Designing a Minibinder for a Barstar Family Protein

The target, a Barstar family protein from Alphaproteobacteria: MLFDPNDLDTDFFLYREGPIVVTCDRAIWENGINWLVNARGFKRHHWALNSEEAFYDEVSETLSWKEQFGYERWSGNLDALNDGASACQFTDGQRILISIDNADRLKNWFGQRTADIWDIFKDASRMQLIFGVGLLLMVYSKSNDEVEEWSKMDRVFELRANGFLGGQLARNSSKL

The starting binder, 63 residues long: SLAERRYEAVERQPGYPEEALALLIDAVRDLERKETDPEERESLRRSREILERHLAEKREASR

Folding the sequences together gives this model.
């Protein structure tokens, strides 16, 4: 069961305040990923964003694109992405993490439409909750200004060292 | 169908804590509000009604 009464003060907060979690601090990004994977049992899908074509391949693999649509991969069309993200059936776990490195590169490929990608995955995460699947995005951009702008969007939460989740990570680490 | 899979999924969630049911109800309301296809919107509404039933049952059991 995705939500356990004895466990609500853990990853539950991220589904409510996120599910798009953003930071410009690489150590915080890495620590958040490690906690989700190792302490919360998230199955990690990593998007390195080394190139536009690599991004398309990473998205297509994560969303099982061929299995869903009968053709090999997503071509960058955002309407198709919305359909694919919303309907995806994750079979590899109940808690799914998409870790995104180099998200500052997205503007080179999508310009101002980059924010639409976050909106698409917000809705996808809401739909996944109906199926009892927790879907979170952990996004790193080297641009502080970009992270600040994204965090003004509804359901985009900036992860900071001294924030609520930072206190939880520190508390959980002391138990080891 | 996707709609039937959603109904089956939400029927299995009566054990969720009250806060989690509230989160799911709000999530479905947001999806309903954005949906332009009346048939899909009605399907989402029915899923929300199931979740609202679970919440009401949870509240009654805690009295």
């Amino acid at each position: 069961m995705l939500f356990d009464p004895n466990d609500l003060d853990t990853d539950f907060f991220l589904y409510r305040e996120g599910p798009i979690v953003v930071t410009c601090d690489r150590a915080i990004w890495e620590n958040g990923i490690n906690w989700l994977v190792n302490a919360r049992g998230f199955k990690r899908h990593h998007w390195a964003l080394n190139s536009e074509e690599a991004f398309y391949d990473e998205v297509s693999e994560t969303l099982s694109w061929k299995e869903q649509f009968g053709y090999e991969r997503w071509s960058g069309n955002l309407d198709a992405l919305n359909d694919g993200a919303s309907a995806c059936q994750f079979t590899d776990g109940q808690r799914i993490l998409i870790s995104i490195d180099n998200a500052d590169r997205l503007k080179n490929w999508f310009g101002q439409r980059t924010a639409d990608i976050w909106d698409i995955f917000k809705d996808a995460s809401r739909m996944q909750l109906i199926f009892g699947v927790g879907l979170l995005l952990m996004v790193y951009s080297k641009s502080n200004d970009e992270v600040e702008e994204w965090s003004k969007m509804d359901r985009v939460f900036e992860l900071r060292a001294n924030g609520f989740l930072g206190g939880q990570l520190a508390r959980n680490s002391s138990k080891l | 169908s996707l709609a039937e899979r959603r109904y089956e999924a939400v029927e299995r969630q009566p054990g969720y804590p009250e806060e989690a049911l509230a989160l799911l109800i709000d999530a479905v309301r947001d999806l309903e509000r954005k949906e332009t296809d009346p048939e899909e919107r009605e399907s989402l509404r029915r899923s929300r009604e199931i979740l609202e039933r679970h919440l009401a049952e949870k509240r009654e059991a805690s009295r």

The site has a nonpolar middle and a charged edge. Target Leu129, Ile130 and Phe131 lie on a helix, near a patch formed by Met1, Phe3, Pro5, Leu8 and Phe12, while Asp123 and Arg126 supply charge. The binder's first helix lies against target Ile130 and Phe131, its loop covers the N-terminal patch, and its second helix runs from there to the charged edge. All structures and binding outcomes here are computed, and only experiments could confirm them.

Each candidate is made from, and compared with, the current lead, initially the starting binder. Mutations always refer to the binder.

1. Arginine 6 to glutamate with valine 28 to isoleucine makes predicted affinity fall sharply. In the lead, both positions touch target Ile130, and binder Arg6 also meets target Phe131. The candidate cannot be placed reliably, so contacts cannot show whether reversed charge or added bulk is responsible.

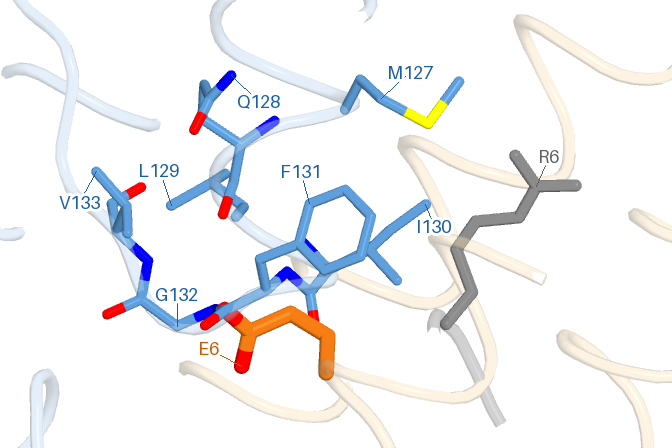
Arginine 6 to glutamate, overlaid on the earlier pose near target Ile130 and Phe131, with the old side chain gray, the new one orange and target residues blue. Throughout, dashed lines are the polar contacts of just the one model drawn; a bond that most other predictions lack is treated as absent in the text.

2. With alanine 9 to leucine and leucine 24 to methionine, predicted affinity decreases. Binder position 9 still rests on target Phe131, while position 24 trades target Phe3 for Leu129. Binder Glu19 loses target Leu8, and new salt bridges from binder Asp26 to target Arg126 and Arg155 apparently do not compensate.

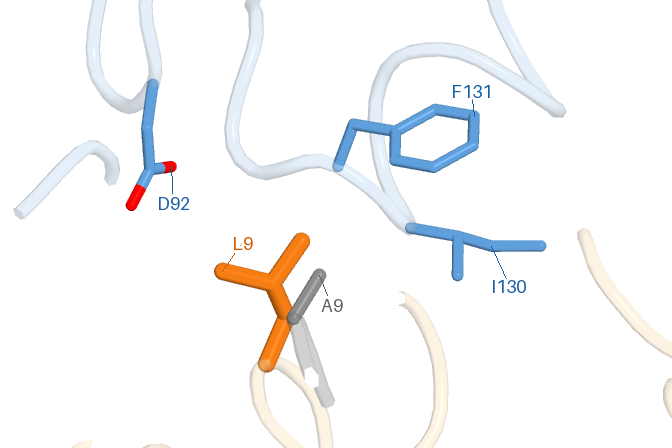
Alanine 9 to leucine, beside target Asp92, Ile130 and Phe131.

3. Arginine 6 to leucine and glutamine 13 to tryptophan make predicted affinity rise, and this candidate becomes the current lead. In the first helix, binder Leu6 keeps target Phe131 but releases Ile130. Binder Trp13 preserves glutamine's hydrogen bond to the backbone of target Ile130 and also packs against that residue. Tryptophan offers both a hydrogen bond donor and a broad nonpolar face, which plausibly suits this spot, though either mutation could supply the gain.

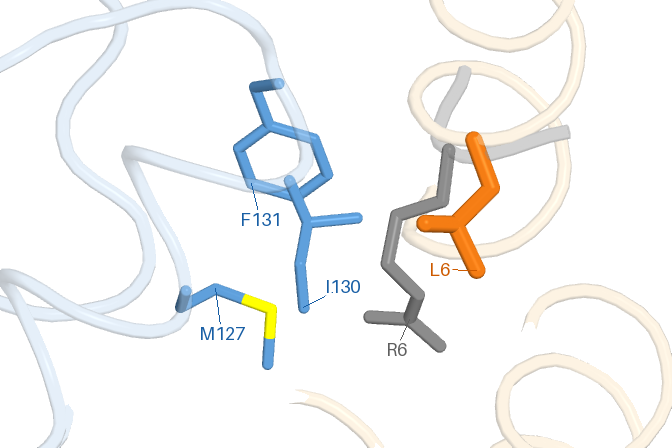
Arginine 6 to leucine, with target Met127, Ile130 and Phe131.

4. Proline 17 to leucine with isoleucine 25 to valine leaves predicted affinity essentially unchanged, so the lead stays. In the binder's loop, Pro17 touches target Phe3, Pro5 and Leu8, whereas leucine reaches only Pro5. Neither residue at binder position 25 holds a lasting target contact. Reduced loop packing seems tolerable here.

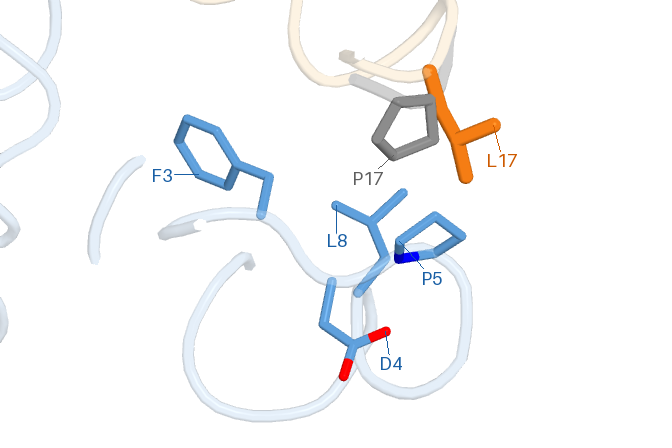
Proline 17 to leucine, near target Phe3, Pro5 and Leu8.

5. Pairing tyrosine 7 to glutamine with proline 17 to leucine makes the modelled interaction much weaker. No dependable bound arrangement emerges. Since Leu17 is tolerated in candidate 4, suspicion falls on losing binder Tyr7, which has no stable target contact but may support the binder's own fold.

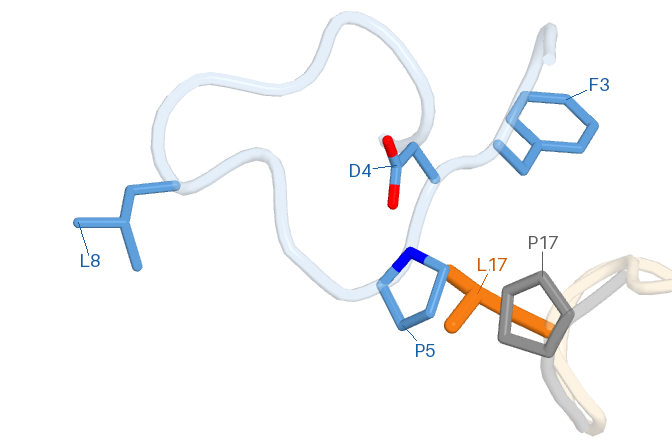
Proline 17 to leucine, alongside target Phe3, Asp4, Pro5 and Leu8.

6. After alanine 20 to leucine and leucine 24 to tryptophan, predicted affinity falls steeply. Both original residues face target Phe3 from the second helix, and binder Leu24 also meets target Leu129. The candidate's placement is uncertain, but enlarging neighbours one turn apart may overcrowd this surface.

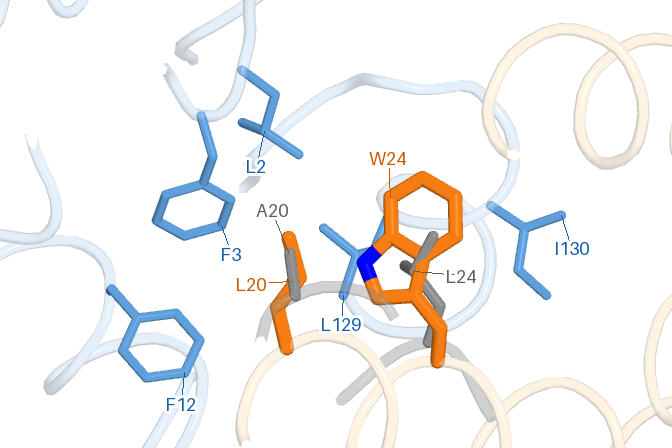
Leucine 24 to tryptophan and alanine 20 to leucine, near target Phe3, Phe12 and Leu129.

7. Alanine 20 to leucine, now with leucine 23 to glutamine, greatly decreases predicted affinity. The binder shifts, and its Leu20 extends beyond target Phe3 to Phe12, Tyr15 and Arg16. Binder position 23 gives up packing against target Phe12, Arg16 and Leu129, instead hydrogen bonding to Arg126 and the Arg16 backbone. These polar links may be poor substitutes for buried nonpolar surface.

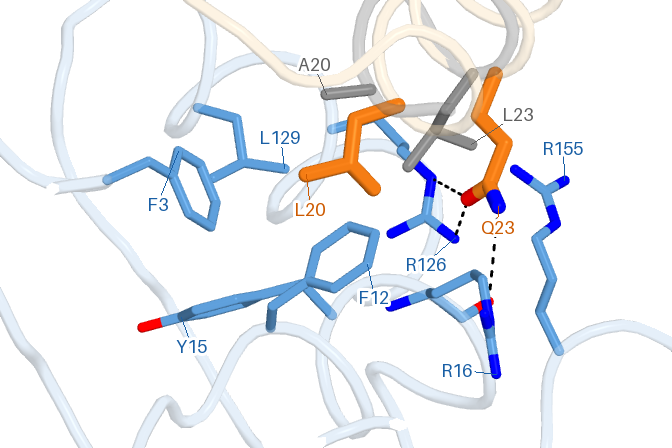
Leucine 23 to glutamine and alanine 20 to leucine, with the old binder overlaid on the new pose near target Phe12, Arg16 and Arg126.

8. With glutamate 19 to aspartate and leucine 23 to isoleucine, the modelled interaction gets weaker. Both positions keep target Phe12, but the shorter aspartate loses target Leu8, and isoleucine loses target Arg16 and Leu129. Isoleucine branches closer to the backbone than leucine, so reach and shape may both matter.

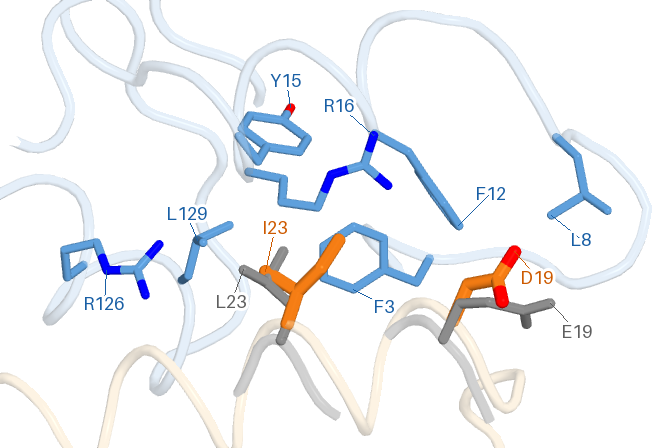
Leucine 23 to isoleucine and glutamate 19 to aspartate, with target Leu8, Phe12, Arg16 and Leu129.

9. Proline 14 to arginine and alanine 20 to valine increase predicted affinity, and both are carried into the current lead. Binder Val20 keeps target Phe3 and adds Leu8, consistent with a modest enlargement filling spare room. Binder position 14 has no persistent target contact before or after, yet removing proline may let the loop settle differently: nearby Arg12 and Trp13 now reach target Met1. The two effects cannot be separated.

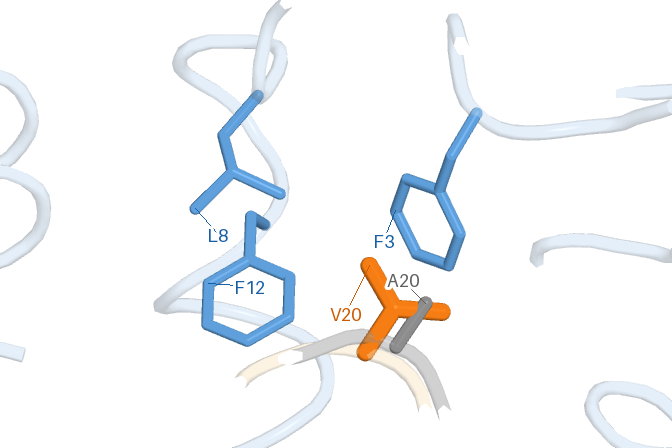
Alanine 20 to valine, beside target Phe3, Leu8 and Phe12.

10. Leucine 2 to valine plus lysine 34 to phenylalanine brings a large fall in predicted affinity. Binder Lys34 forms salt bridges with target Asp119 and Asp123, while phenylalanine merely grazes target Lys122 and Asp123. Losing that charge pairing is the likelier cause, since binder Val2 gains packing against target Met127 and Phe131.

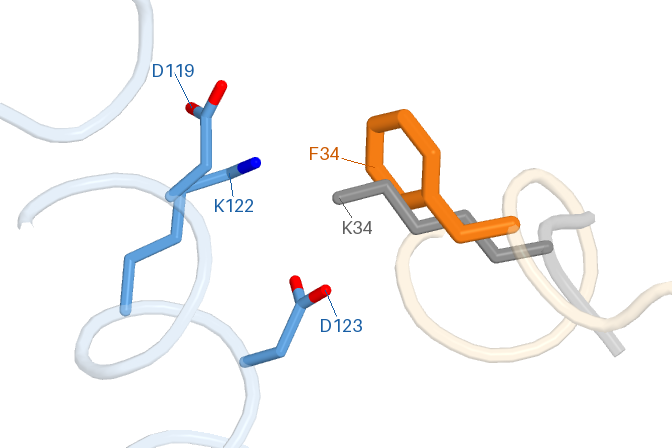
Lysine 34 to phenylalanine, near target Asp119, Lys122 and Asp123.

11. With alanine 9 to arginine and tryptophan 13 to phenylalanine, the modelled interaction gets far weaker. Binder Arg9 gains a salt bridge to target Asp92 and hydrogen bonds to the backbone of target Ile130 and Phe131. Binder Phe13, however, touches only target Ile130, losing tryptophan's hydrogen bond and its packing against target Met1, Phe3 and Gly132. Those losses may outweigh the new polar contacts.

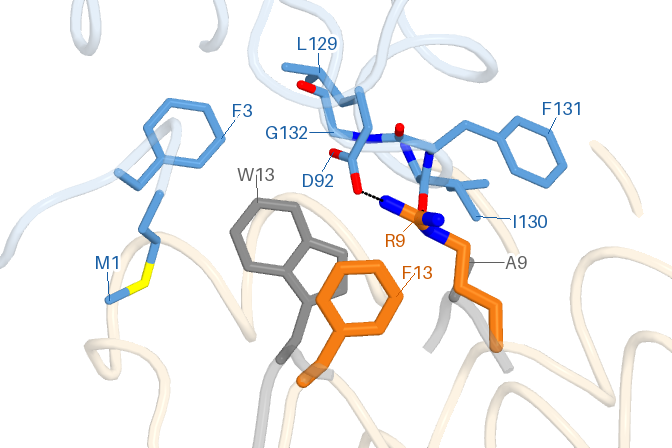
Tryptophan 13 to phenylalanine and alanine 9 to arginine, with target Met1, Phe3, Asp92 and Ile130.

12. Proline 17 to isoleucine with leucine 23 to tyrosine sharply decreases predicted affinity. In the lead, binder Pro17 covers target Pro5 and Leu8, and binder Leu23 nestles among target Phe12, Tyr15, Arg16 and Leu129. Tyrosine may be too large for that space, but there is no trustworthy complex to inspect.

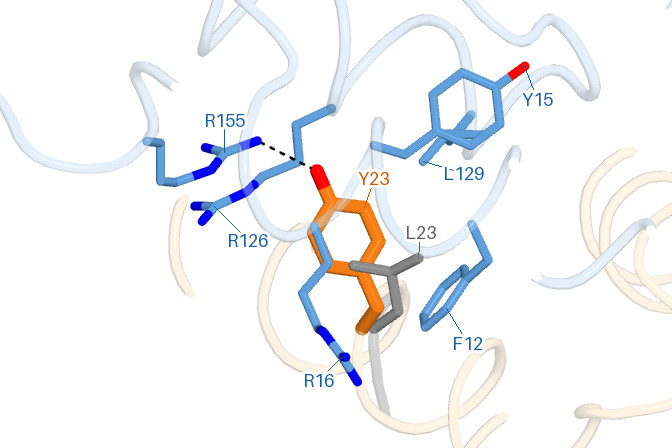
Leucine 23 to tyrosine, among target Phe12, Tyr15, Arg16 and Leu129.

13. Following tyrosine 16 to valine and leucine 24 to tyrosine, predicted affinity falls a long way. Binder Tyr24 adds target Phe3 to its Leu129 contact, but valine loses the loop's hold on target Met1, Phe3 and Pro5. Binder Trp13 also loses target Met1 and Phe3, suggesting that the ring at position 16 helps organize this patch.

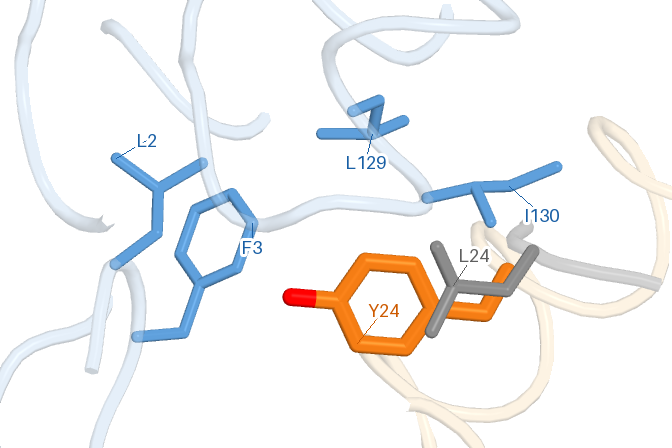
Leucine 24 to tyrosine, near target Phe3, Leu129 and Ile130.

14. Leucine 23 to tryptophan and alanine 27 to aspartate leave the modelled interaction much weaker. Tryptophan keeps leucine's partners and adds target Arg155, while aspartate adds salt bridges to target Arg126 and Arg155. However, the binder shifts, and its Arg12 and Trp13 leave target Met1. The local gains seem to cost fit elsewhere.

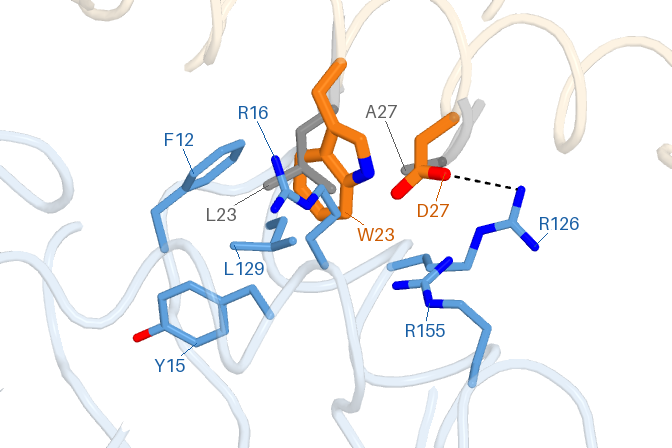
Leucine 23 to tryptophan and alanine 27 to aspartate, with target Phe12, Arg126 and Arg155.

15. With leucine 24 to tyrosine and aspartate 30 to proline, predicted affinity decreases greatly. Binder Tyr24 gains target Phe3 and a hydrogen bond to the backbone of target Leu129, but position 30 loses its salt bridge to target Arg126. Proline lacks a backbone amide hydrogen and may also distort the second helix.

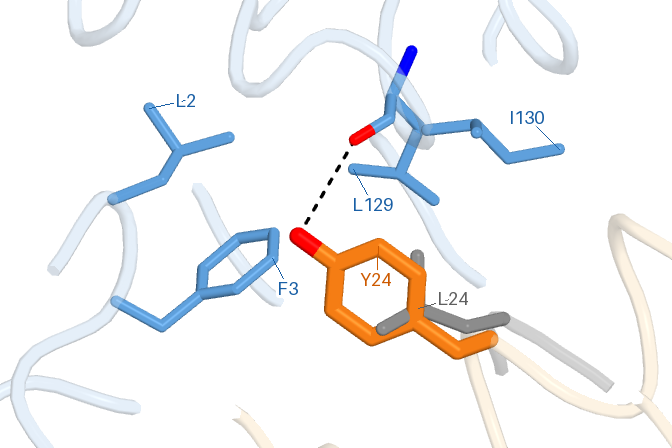
Leucine 24 to tyrosine, alongside target Leu2, Phe3, Leu129 and Ile130.

16. Valine 10 to tyrosine with tryptophan 13 to leucine makes predicted affinity fall sharply. Binder Val10 only brushes target Ile130, and tyrosine finds no steady partner. Binder Leu13 rests on target Ile130 without tryptophan's hydrogen bond or its reach to target Met1, Phe3 and Gly132, suggesting that hydrophobicity alone is insufficient here.

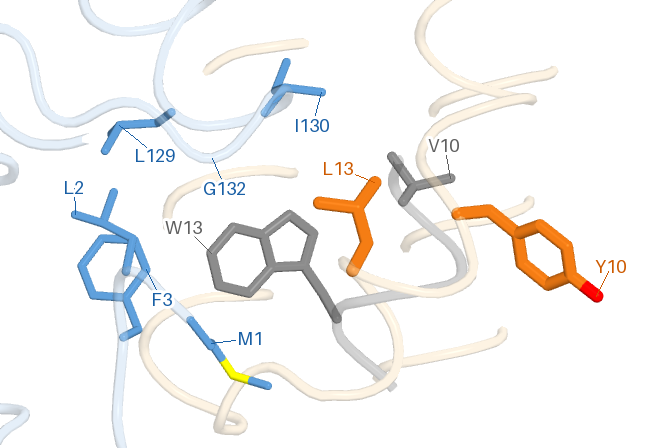
Tryptophan 13 to leucine and valine 10 to tyrosine, near target Met1, Phe3, Ile130 and Gly132.

17. After arginine 12 to valine and tryptophan 13 to phenylalanine, the modelled interaction gets far weaker. Binder position 12 loses target Met1 and its salt bridge to target Asp92, while phenylalanine scarcely reaches target Ile130. Every replacement of binder Trp13 accompanies a large predicted loss, although always alongside another mutation.

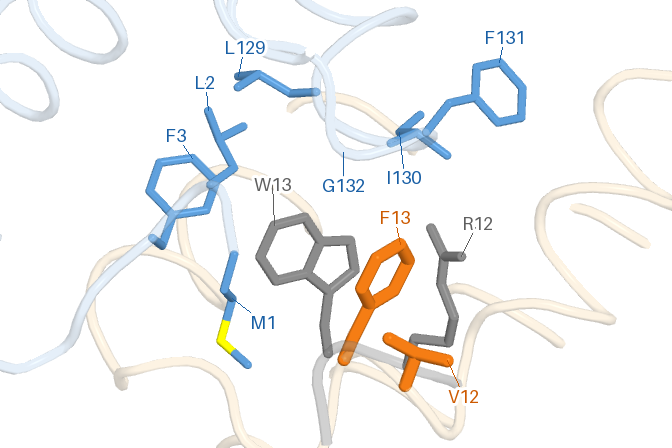
Tryptophan 13 to phenylalanine and arginine 12 to valine, with target Met1, Phe3 and Ile130.

18. Arginine 5 to leucine and proline 17 to valine produce a large decrease in predicted affinity. Binder position 5 stays against target Phe131, while position 17 keeps target Pro5 but loses Leu8, as does binder Glu19. Because a similar loss at position 17 is tolerated in candidate 4, the contacts do not fully explain this result.

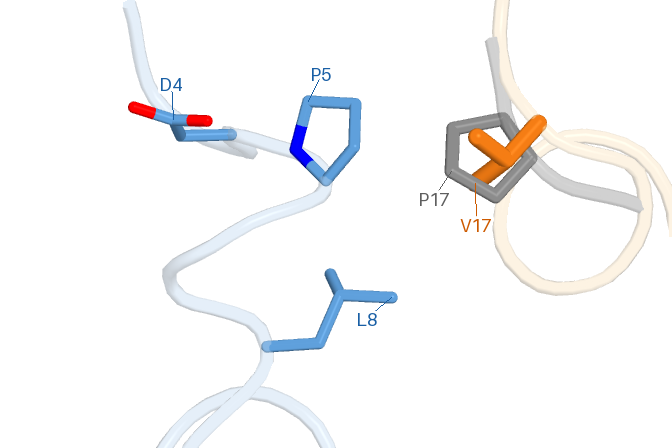
Proline 17 to valine, beside target Asp4, Pro5 and Leu8.

19. With valine 28 to tyrosine and lysine 34 to glycine, predicted affinity falls. Tyrosine simply keeps valine's contact with target Ile130. Glycine removes the salt bridges to target Asp119 and Asp123 and may loosen the helix, in keeping with a useful role for lysine.

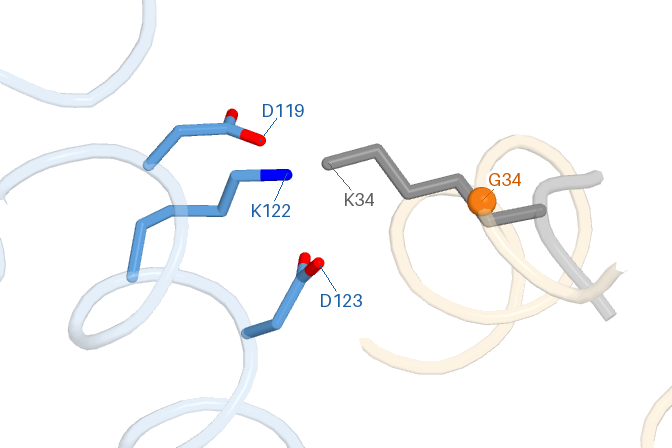
Lysine 34 to glycine, near target Asp119, Lys122 and Asp123.

The best design overall is candidate 9, with predicted affinity far above the start and a confidently modelled interface. It carries arginine 6 to leucine, glutamine 13 to tryptophan, proline 14 to arginine and alanine 20 to valine.

Its sequence: SLAERLYEAVERWRGYPEEVLALLIDAVRDLERKETDPEERESLRRSREILERHLAEKREASR

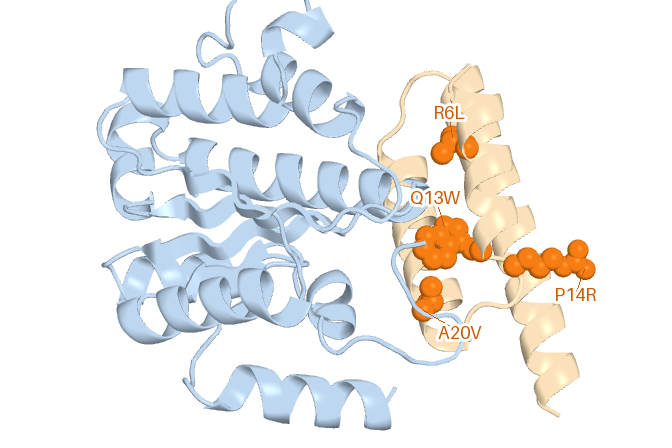
The final complex, with the target pale blue, the binder pale orange and side chains that differ from the start as orange spheres.

The predictions favor a binder that fits the nonpolar middle closely. In the first helix, this means Leu6 and Ala9 against target Phe131, and tryptophan at 13 to combine broad packing with a hydrogen bond to the backbone of target Ile130. Over the target's N-terminal patch and Leu129, they favor an aromatic ring at binder position 16, a compact nonpolar residue such as valine at 20, and leucines at 23 and 24.

Around that core, the predictions favor complementary charges: binder Arg12 with target Asp92, binder Asp26 and Asp30 with target Arg126, and binder Lys34 with target Asp119 and Asp123. They disfavor large rings at binder positions 23 and 24, leucine at 20, smaller nonpolar residues at 13 and 16, proline or glycine in place of the second helix's charged residues, and possibly the loss of binder Tyr7. Since the mutations come in pairs, each of these preferences remains an inference.